# Side-chain replacements in a nanobody against a thioredoxin family protein

The surface this nanobody covers, on a thioredoxin family protein from Chloroflexota, consists mostly of loops, with a small contribution from helix. It presents hydrophobic side chains, several charged residues and exposed backbone groups.

Target sequence: MEIQLLYFEDCPSWQNALSNLRTVLKEIDLNIEINLREVKSDKEAQETKFLGSPSFQLNGQDFWHEERQSYWMNCRVYITPEGLKGWPTIEILRQKLVELITDKENIK

Starting nanobody: QLQLVESGGGLVQAGGSLRLSCTASGSIYAMGWFRQGPGKEREFVAYINWGGGITYYADSVKGRFTISRDNAKNTLYLQMNSLKSEDTAVYYCAALADDDPDSGVWGKGTRVTVSS

Modelled complex:
Amino acid sequence: MEIQLLYFEDCPSWQNALSNLRTVLKEIDLNIEINLREVKSDKEAQETKFLGSPSFQLNGQDFWHEERQSYWMNCRVYITPEGLKGWPTIEILRQKLVELITDKENIK
Amino acid sequence: QLQLVESGGGLVQAGGSLRLSCTASGSIYAMGWFRQGPGKEREFVAYINWGGGITYYADSVKGRFTISRDNAKNTLYLQMNSLKSEDTAVYYCAALADDDPDSGVWGKGTRVTVSS
Repeated sequence: MEIQLLYFEDCPSWQNALSNLRTVLKEIDLNIEINLREVKSDKEAQETKFLGSPSFQLNGQDFWHEERQSYWMNCRVYITPEGLKGWPTIEILRQKLVELITDKENIK
Repeated sequence: QLQLVESGGGLVQAGGSLRLSCTASGSIYAMGWFRQGPGKEREFVAYINWGGGITYYADSVKGRFTISRDNAKNTLYLQMNSLKSEDTAVYYCAALADDDPDSGVWGKGTRVTVSS
């Protein structure tokens, strides 16, 4: 089980996203290594189906996958109860991560 | 400080149309619309990122509402067609500023009333 945080350096919100991800992993007592991956080209964005910086993937699948006609290096917008943000809140991230781990319970 | 000023709300008959505007006073990464109906929580309507043209719509408004922008005027638009009574709400402009991604910014809202 591997979590990747994909980012584009020009979108600085990835550092807040990393901090929130580390907080959630500690709260749920999950010792998963976070793999940081800088997306350096539009070609790489296509290959990874990059939805913008920052993005989170579990075993290569985005936490909130959506199909697009094209993928490129850009910043991602998260819709939260508090408005638009450049990264998911701790509560949003916790809820999704717990959901994904529960669905993977049969994968040991 | 980033400020948002909405306009264009009003009273309209069901099936009618309205166009909302929101002008921003600073650098924007993304803008969108939220709304709060009587007795309801504030809910997402649509957003557009300022540079890339990526748009998202809530399912309840897809095909009826169109979000757009005029970068030269720093202005966001929401074209609302085929209005229903369920669209009655205070519509809030929201923005994500380039230099403060921690804090969303809200306008004061503009009221839309859809009568039968």

Every structure described here, and every gain, loss or lack of change in binding, is computed rather than measured. Residues are numbered sequentially along each chain, not by an antibody scheme. All replacements are in the binder, and each variant is made from and compared with the working design, the best so far.

## p.Pro101Phe

Binder Pro101 only grazes target Ser13, Lys85, Gly86 and Trp87. Assessed computationally, its replacement with phenylalanine looks like an improvement, and it is carried forward.

Phe101 rests against target Cys75 and Gly86 and forms a backbone-to-backbone hydrogen bond with Gly86, although binder Phe34 loses contact with target Ile79. Both the larger ring and the backbone NH, which proline lacks, may contribute.

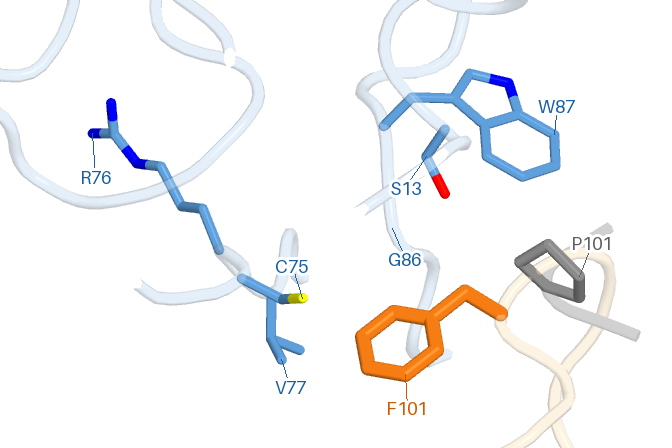
The p.Pro101Phe site, with the old side chain gray, the new one orange, and target residues including Cys75 and Gly86 blue. In every panel, a dashed line is a polar contact in that particular model; the text follows the consensus of the predictions, so the two can differ.

## p.Phe101Gln

Glutamine replaces the ring lying against target Cys75 and Gly86. Following this replacement, the nanobody is predicted to bind less tightly, so Phe101 stays.

Gln101 hydrogen-bonds to target Ser13 but loses the packing and the Gly86 bond. An available backbone NH thus seems insufficient without a hydrophobic side chain to seat it.

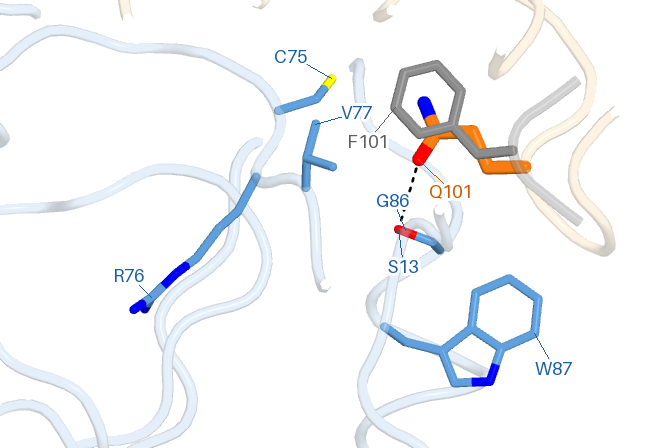
The p.Phe101Gln site with target Ser13, Cys75 and Gly86.

## p.Tyr29Val

Binder Tyr29 packs against target Cys75 and Val77 and hydrogen-bonds to the Cys75 backbone. In the modelled complex, valine here sharply reduces affinity, and tyrosine is retained.

Val29 makes no lasting target contact, probably because it is too short. Binder Phe101 also trades its contact with target Cys75 for one with Trp87.

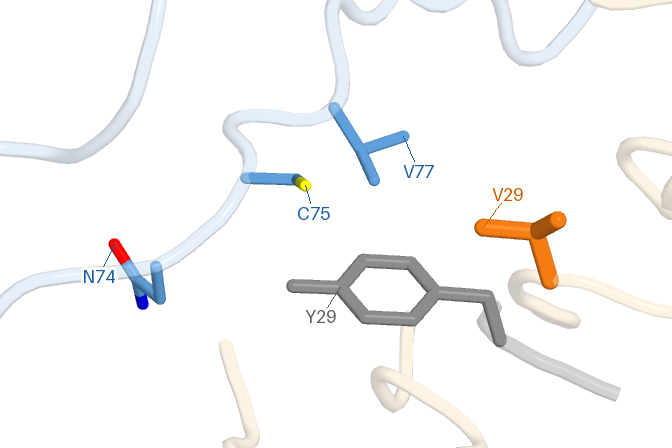
The p.Tyr29Val site with target Asn74, Cys75 and Val77.

## p.Gly104Ser

Binder Gly104 scarcely reaches target Leu84. One would expect the serine variant to bind more tightly, and it becomes the working design.

Ser104 hydrogen-bonds to the Leu84 backbone. A small hydroxyl side chain appears well matched to this exposed loop edge.

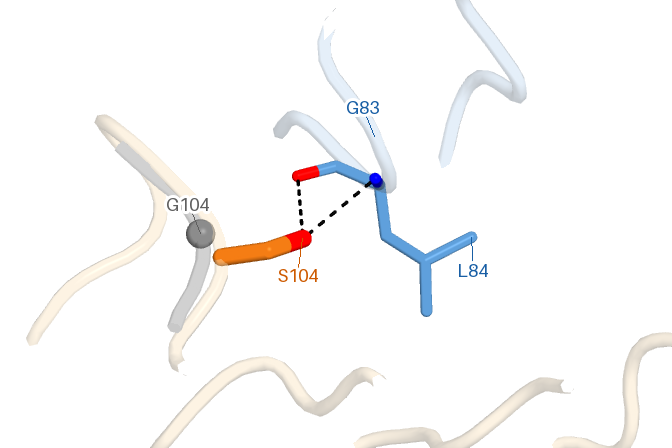
The p.Gly104Ser site with target Gly83 and Leu84.

## p.Tyr56Val

Binder Tyr56 hydrogen-bonds to target Glu66 and lies against Glu66 and Ile79. Carrying valine instead, the nanobody is predicted to bind about as well as before. The working design keeps tyrosine.

Val56 only brushes Ile79, which suggests that the lost contacts contribute little net energy. A surface hydrogen bond often merely replaces one made with water.

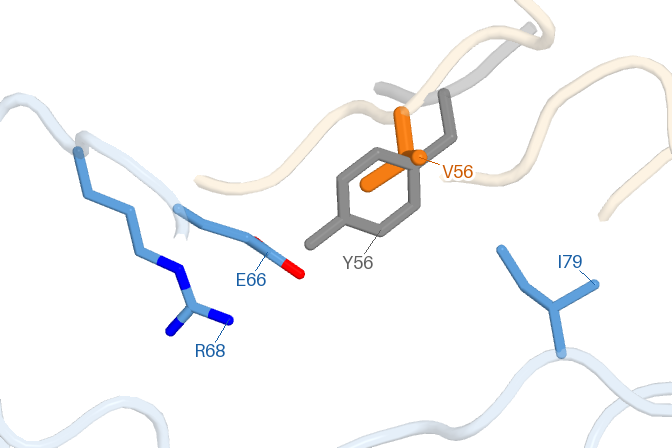
The p.Tyr56Val site with target Glu66, Arg68 and Ile79.

## p.Tyr29Arg

Arginine replaces the tyrosine that engages target Cys75 and Val77. By computation this looks like a large step down, and it is not kept.

Arg29 reaches Cys75 but makes neither the backbone hydrogen bond nor the Val77 contact. Length alone apparently cannot substitute for a rigid ring tipped with a hydroxyl.

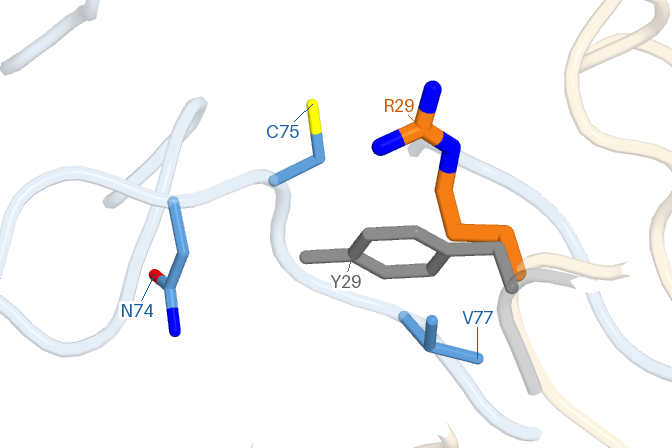
The p.Tyr29Arg site with target Asn74, Cys75 and Val77.

## p.Leu96Asp and p.Asp102Trp

Binder Leu96 sits against target Val77, Leu84 and Lys85, while binder Asp102 touches target Trp87 and hydrogen-bonds through its backbone to Lys85. With aspartate at 96 and tryptophan at 102, binding is predicted to be far weaker, and neither is retained.

The complex cannot be modelled reliably, so the new contacts are unknown. Burying a charge at 96 or crowding position 102 could each be responsible.

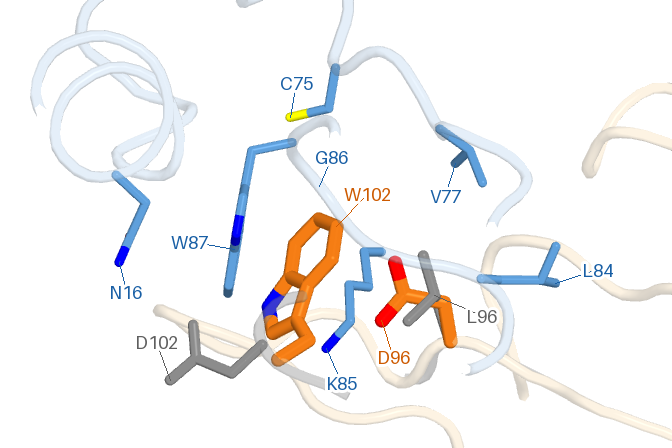
The p.Leu96Asp and p.Asp102Trp sites with target Val77, Leu84, Lys85 and Trp87.

## p.Tyr29Arg and p.Ile54Met

This variant replaces both Tyr29, the partner of target Cys75 and Val77, and Ile54, which leans on target Trp72. The pair reduces modelled affinity and is set aside.

Arg29 again keeps only Cys75, and binder Phe101 loses its packing against Cys75 and Gly86. Met54 reaches target Arg68 as well as Trp72, and binder Tyr56 gains a hydrogen bond to Arg68. These additions may explain why the setback is milder than with p.Tyr29Arg alone.

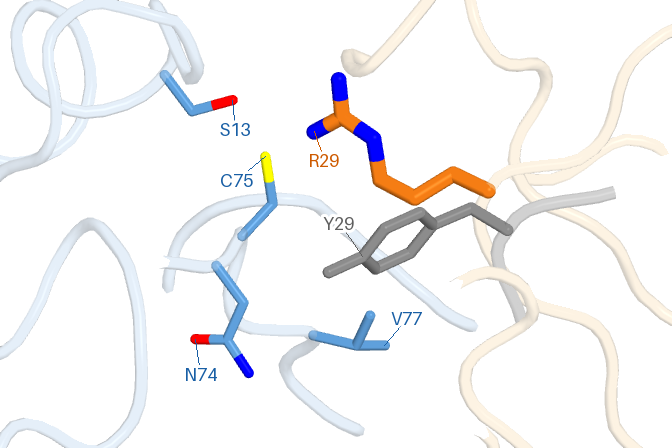
The p.Tyr29Arg site with target Ser13, Asn74, Cys75 and Val77.

## p.Tyr29Arg and p.Ser104Ile

Here arginine replaces Tyr29 beside target Cys75 and Val77, and isoleucine replaces the serine bonded to the backbone of target Leu84. One would expect much weaker binding, so the working design stands.

Arg29 touches only Cys75. Ile104 packs against target Gly83 and Leu84 but has no hydroxyl, and binder Phe101 and Asp102 lose their backbone hydrogen bonds. Because p.Tyr29Arg is very costly alone, the share due to isoleucine is uncertain.

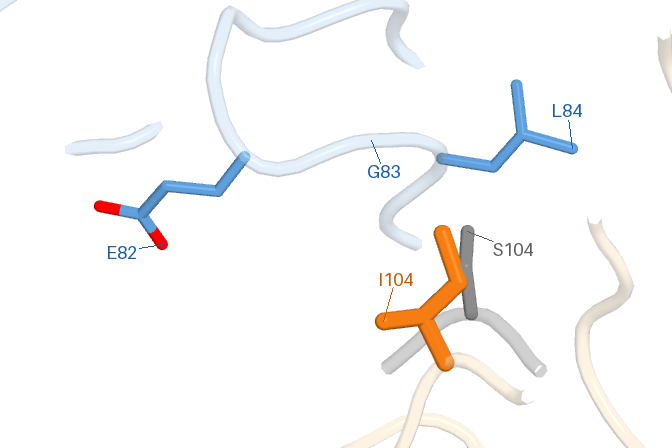
The p.Ser104Ile site with target Glu82, Gly83 and Leu84.

## p.Ile54Asn and p.Ala97Ser

Binder Ile54 contacts target Trp72, whereas binder Ala97 has no consistent partner on the target. Carrying asparagine and serine respectively, the nanobody is predicted to be a weaker binder, and both are dropped.

Asn54 hardly meets Trp72, Ser97 makes no stable contact, and binder Tyr56 loses target Glu66 and Ile79. Since p.Tyr56Val was tolerated, poorer packing against Trp72 is a likelier cause, though an internal effect of Ser97 remains possible.

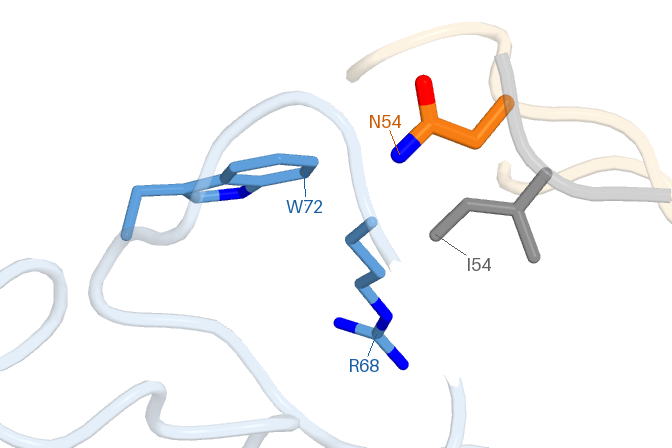
The p.Ile54Asn site with target Arg68 and Trp72.

## p.Tyr29Gln

Glutamine takes the place of the tyrosine spanning target Cys75 and Val77. In the calculations it looks much poorer, and Tyr29 stays.

Gln29 only skims Cys75. Its amide could form a hydrogen bond in principle but, like valine and arginine, it seems unable to combine that bond with close packing.

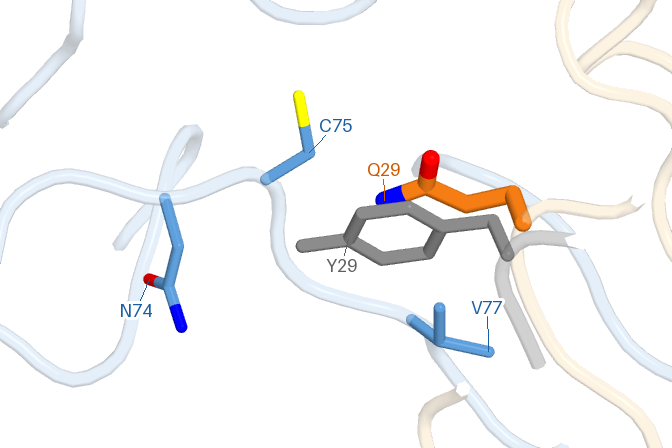
The p.Tyr29Gln site with target Asn74, Cys75 and Val77.

## p.Tyr47Ser and p.Gly52Ser

Binder Tyr47 covers target Val77, Ile79 and Leu84, while binder Gly52 makes no persistent contact. With serine at both positions, the nanobody is predicted to bind more tightly, and both enter the working design.

Ser47 only grazes Ile79 and Leu84, but Ser52 packs against target Trp72, and binder Tyr56 gains a hydrogen bond to target Arg68. These gains may outweigh the lost packing, or removing the ring may let the surfaces settle. Neither replacement can be credited alone.

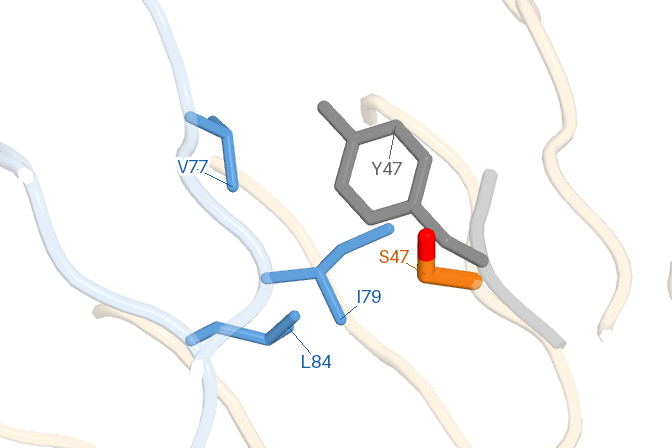
The p.Tyr47Ser site with target Val77, Ile79 and Leu84.

## p.Ser47Tyr and p.Phe101Ile

Binder Ser47, lightly touching target Ile79 and Leu84, reverts to tyrosine, while isoleucine replaces Phe101 against target Cys75 and Gly86. Together they lower computed affinity and are not adopted.

Tyr47 recovers its earlier packing. Ile101 keeps Cys75 and the backbone bond to Gly86 but no longer packs against Gly86, and hydrogen bonds rearrange at binder Asp102 and Ser103. Restored bulk at 47, loss of the flat ring at 101, or both could account for the decline.

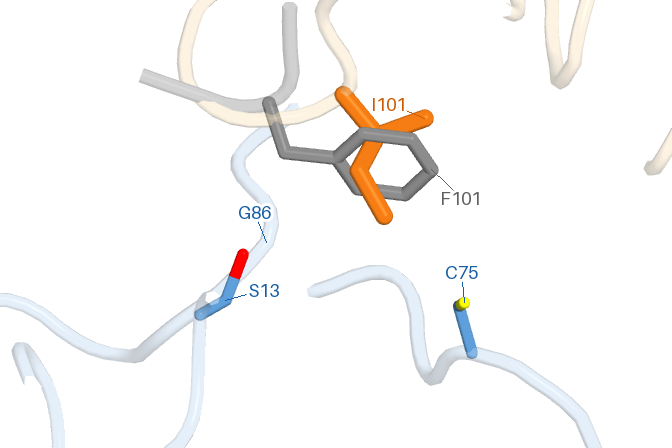
The p.Phe101Ile site with target Ser13, Cys75 and Gly86.

## p.Asp102Ser

Binder Asp102 rests on target Trp87 and bonds through its backbone to target Lys85. One would expect the serine variant to bind about as tightly, and aspartate remains.

Ser102 preserves both interactions, suggesting that the negative charge is dispensable. Binder Ser104 loses a backbone-to-backbone bond with target Leu84 at no evident cost.

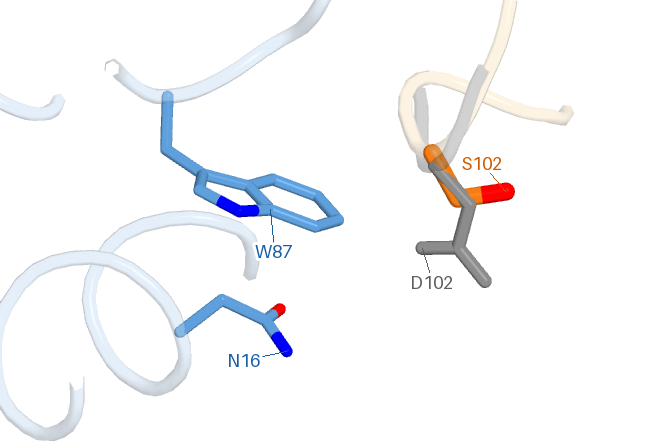
The p.Asp102Ser site with target Asn16 and Trp87.

## p.Ser47Ala

Binder Ser47 makes only glancing contact with target Ile79 and Leu84. Carrying alanine, the nanobody is predicted to be a weaker binder, so serine is kept.

Ala47 brushes Leu84 alone. Binder Leu96 loses target Val77, and binder Ser104 loses its backbone-to-backbone bond with Leu84. The hydroxyl may help position neighbouring residues, but its direct contacts do not explain the result.

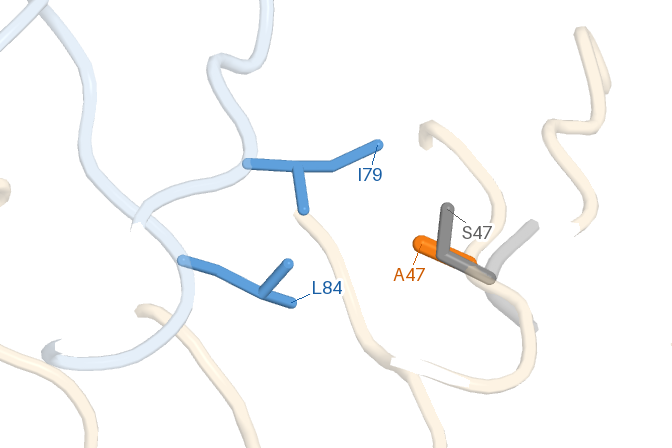
The p.Ser47Ala site with target Ile79 and Leu84.

## p.Leu96Gln

Binder Leu96 nestles among target Val77, Leu84 and Lys85. In the model, glutamine here looks like a step down, and leucine is retained.

Gln96 keeps only Lys85, and binder Ile54 loses target Trp72. A polar amide probably suits this hydrophobic patch poorly, consistent with the earlier variant containing Asp96.

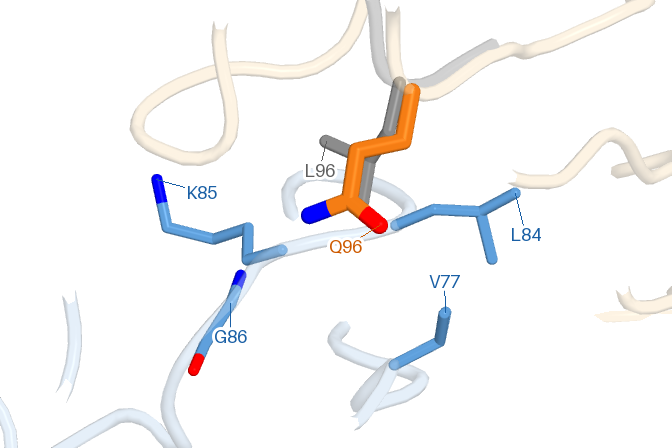
The p.Leu96Gln site with target Val77, Leu84 and Lys85.

## The design with p.Tyr47Ser, p.Gly52Ser, p.Pro101Phe and p.Gly104Ser

The best design overall carries these four replacements. It is predicted to bind far better than the starting nanobody, and its interface is modelled with confidence.

Final nanobody: QLQLVESGGGLVQAGGSLRLSCTASGSIYAMGWFRQGPGKEREFVASINWGSGITYYADSVKGRFTISRDNAKNTLYLQMNSLKSEDTAVYYCAALADDDFDSSVWGKGTRVTVSS

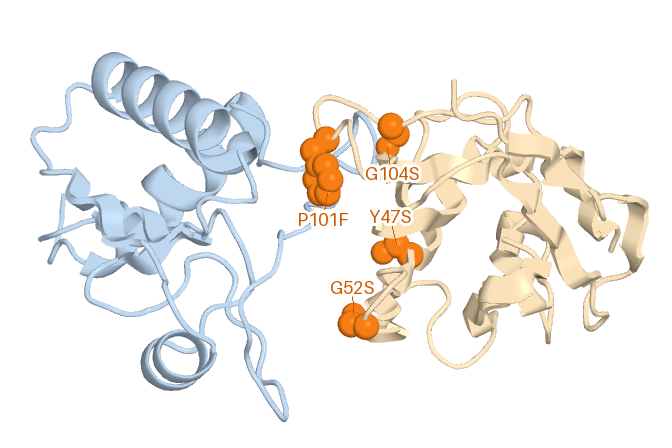
The whole final complex, with the target pale blue, the binder pale orange, and side chains that differ from the start as orange spheres.

## What this target wants from a binder

The predictions favor hydrophobic packing combined with hydrogen bonds to the target's loop backbone. Binder Tyr29 is the clearest case, engaging target Cys75 and Val77. They also favor leucine at binder position 96 against target Val77 and Leu84, phenylalanine at 101 against target Cys75 and Gly86, and serine at 104 for the Leu84 backbone.

Binder serines 47 and 52 are favored as a pair, and a hydrophobic side chain at 54 probably suits target Trp72. Binder positions 56 and 102 are more permissive, accepting valine and serine respectively.

The changes to avoid, on these predictions, are valine, arginine or glutamine at 29, polar or charged residues at 96, proline or glutamine at 101, and trimming Ser47 to alanine.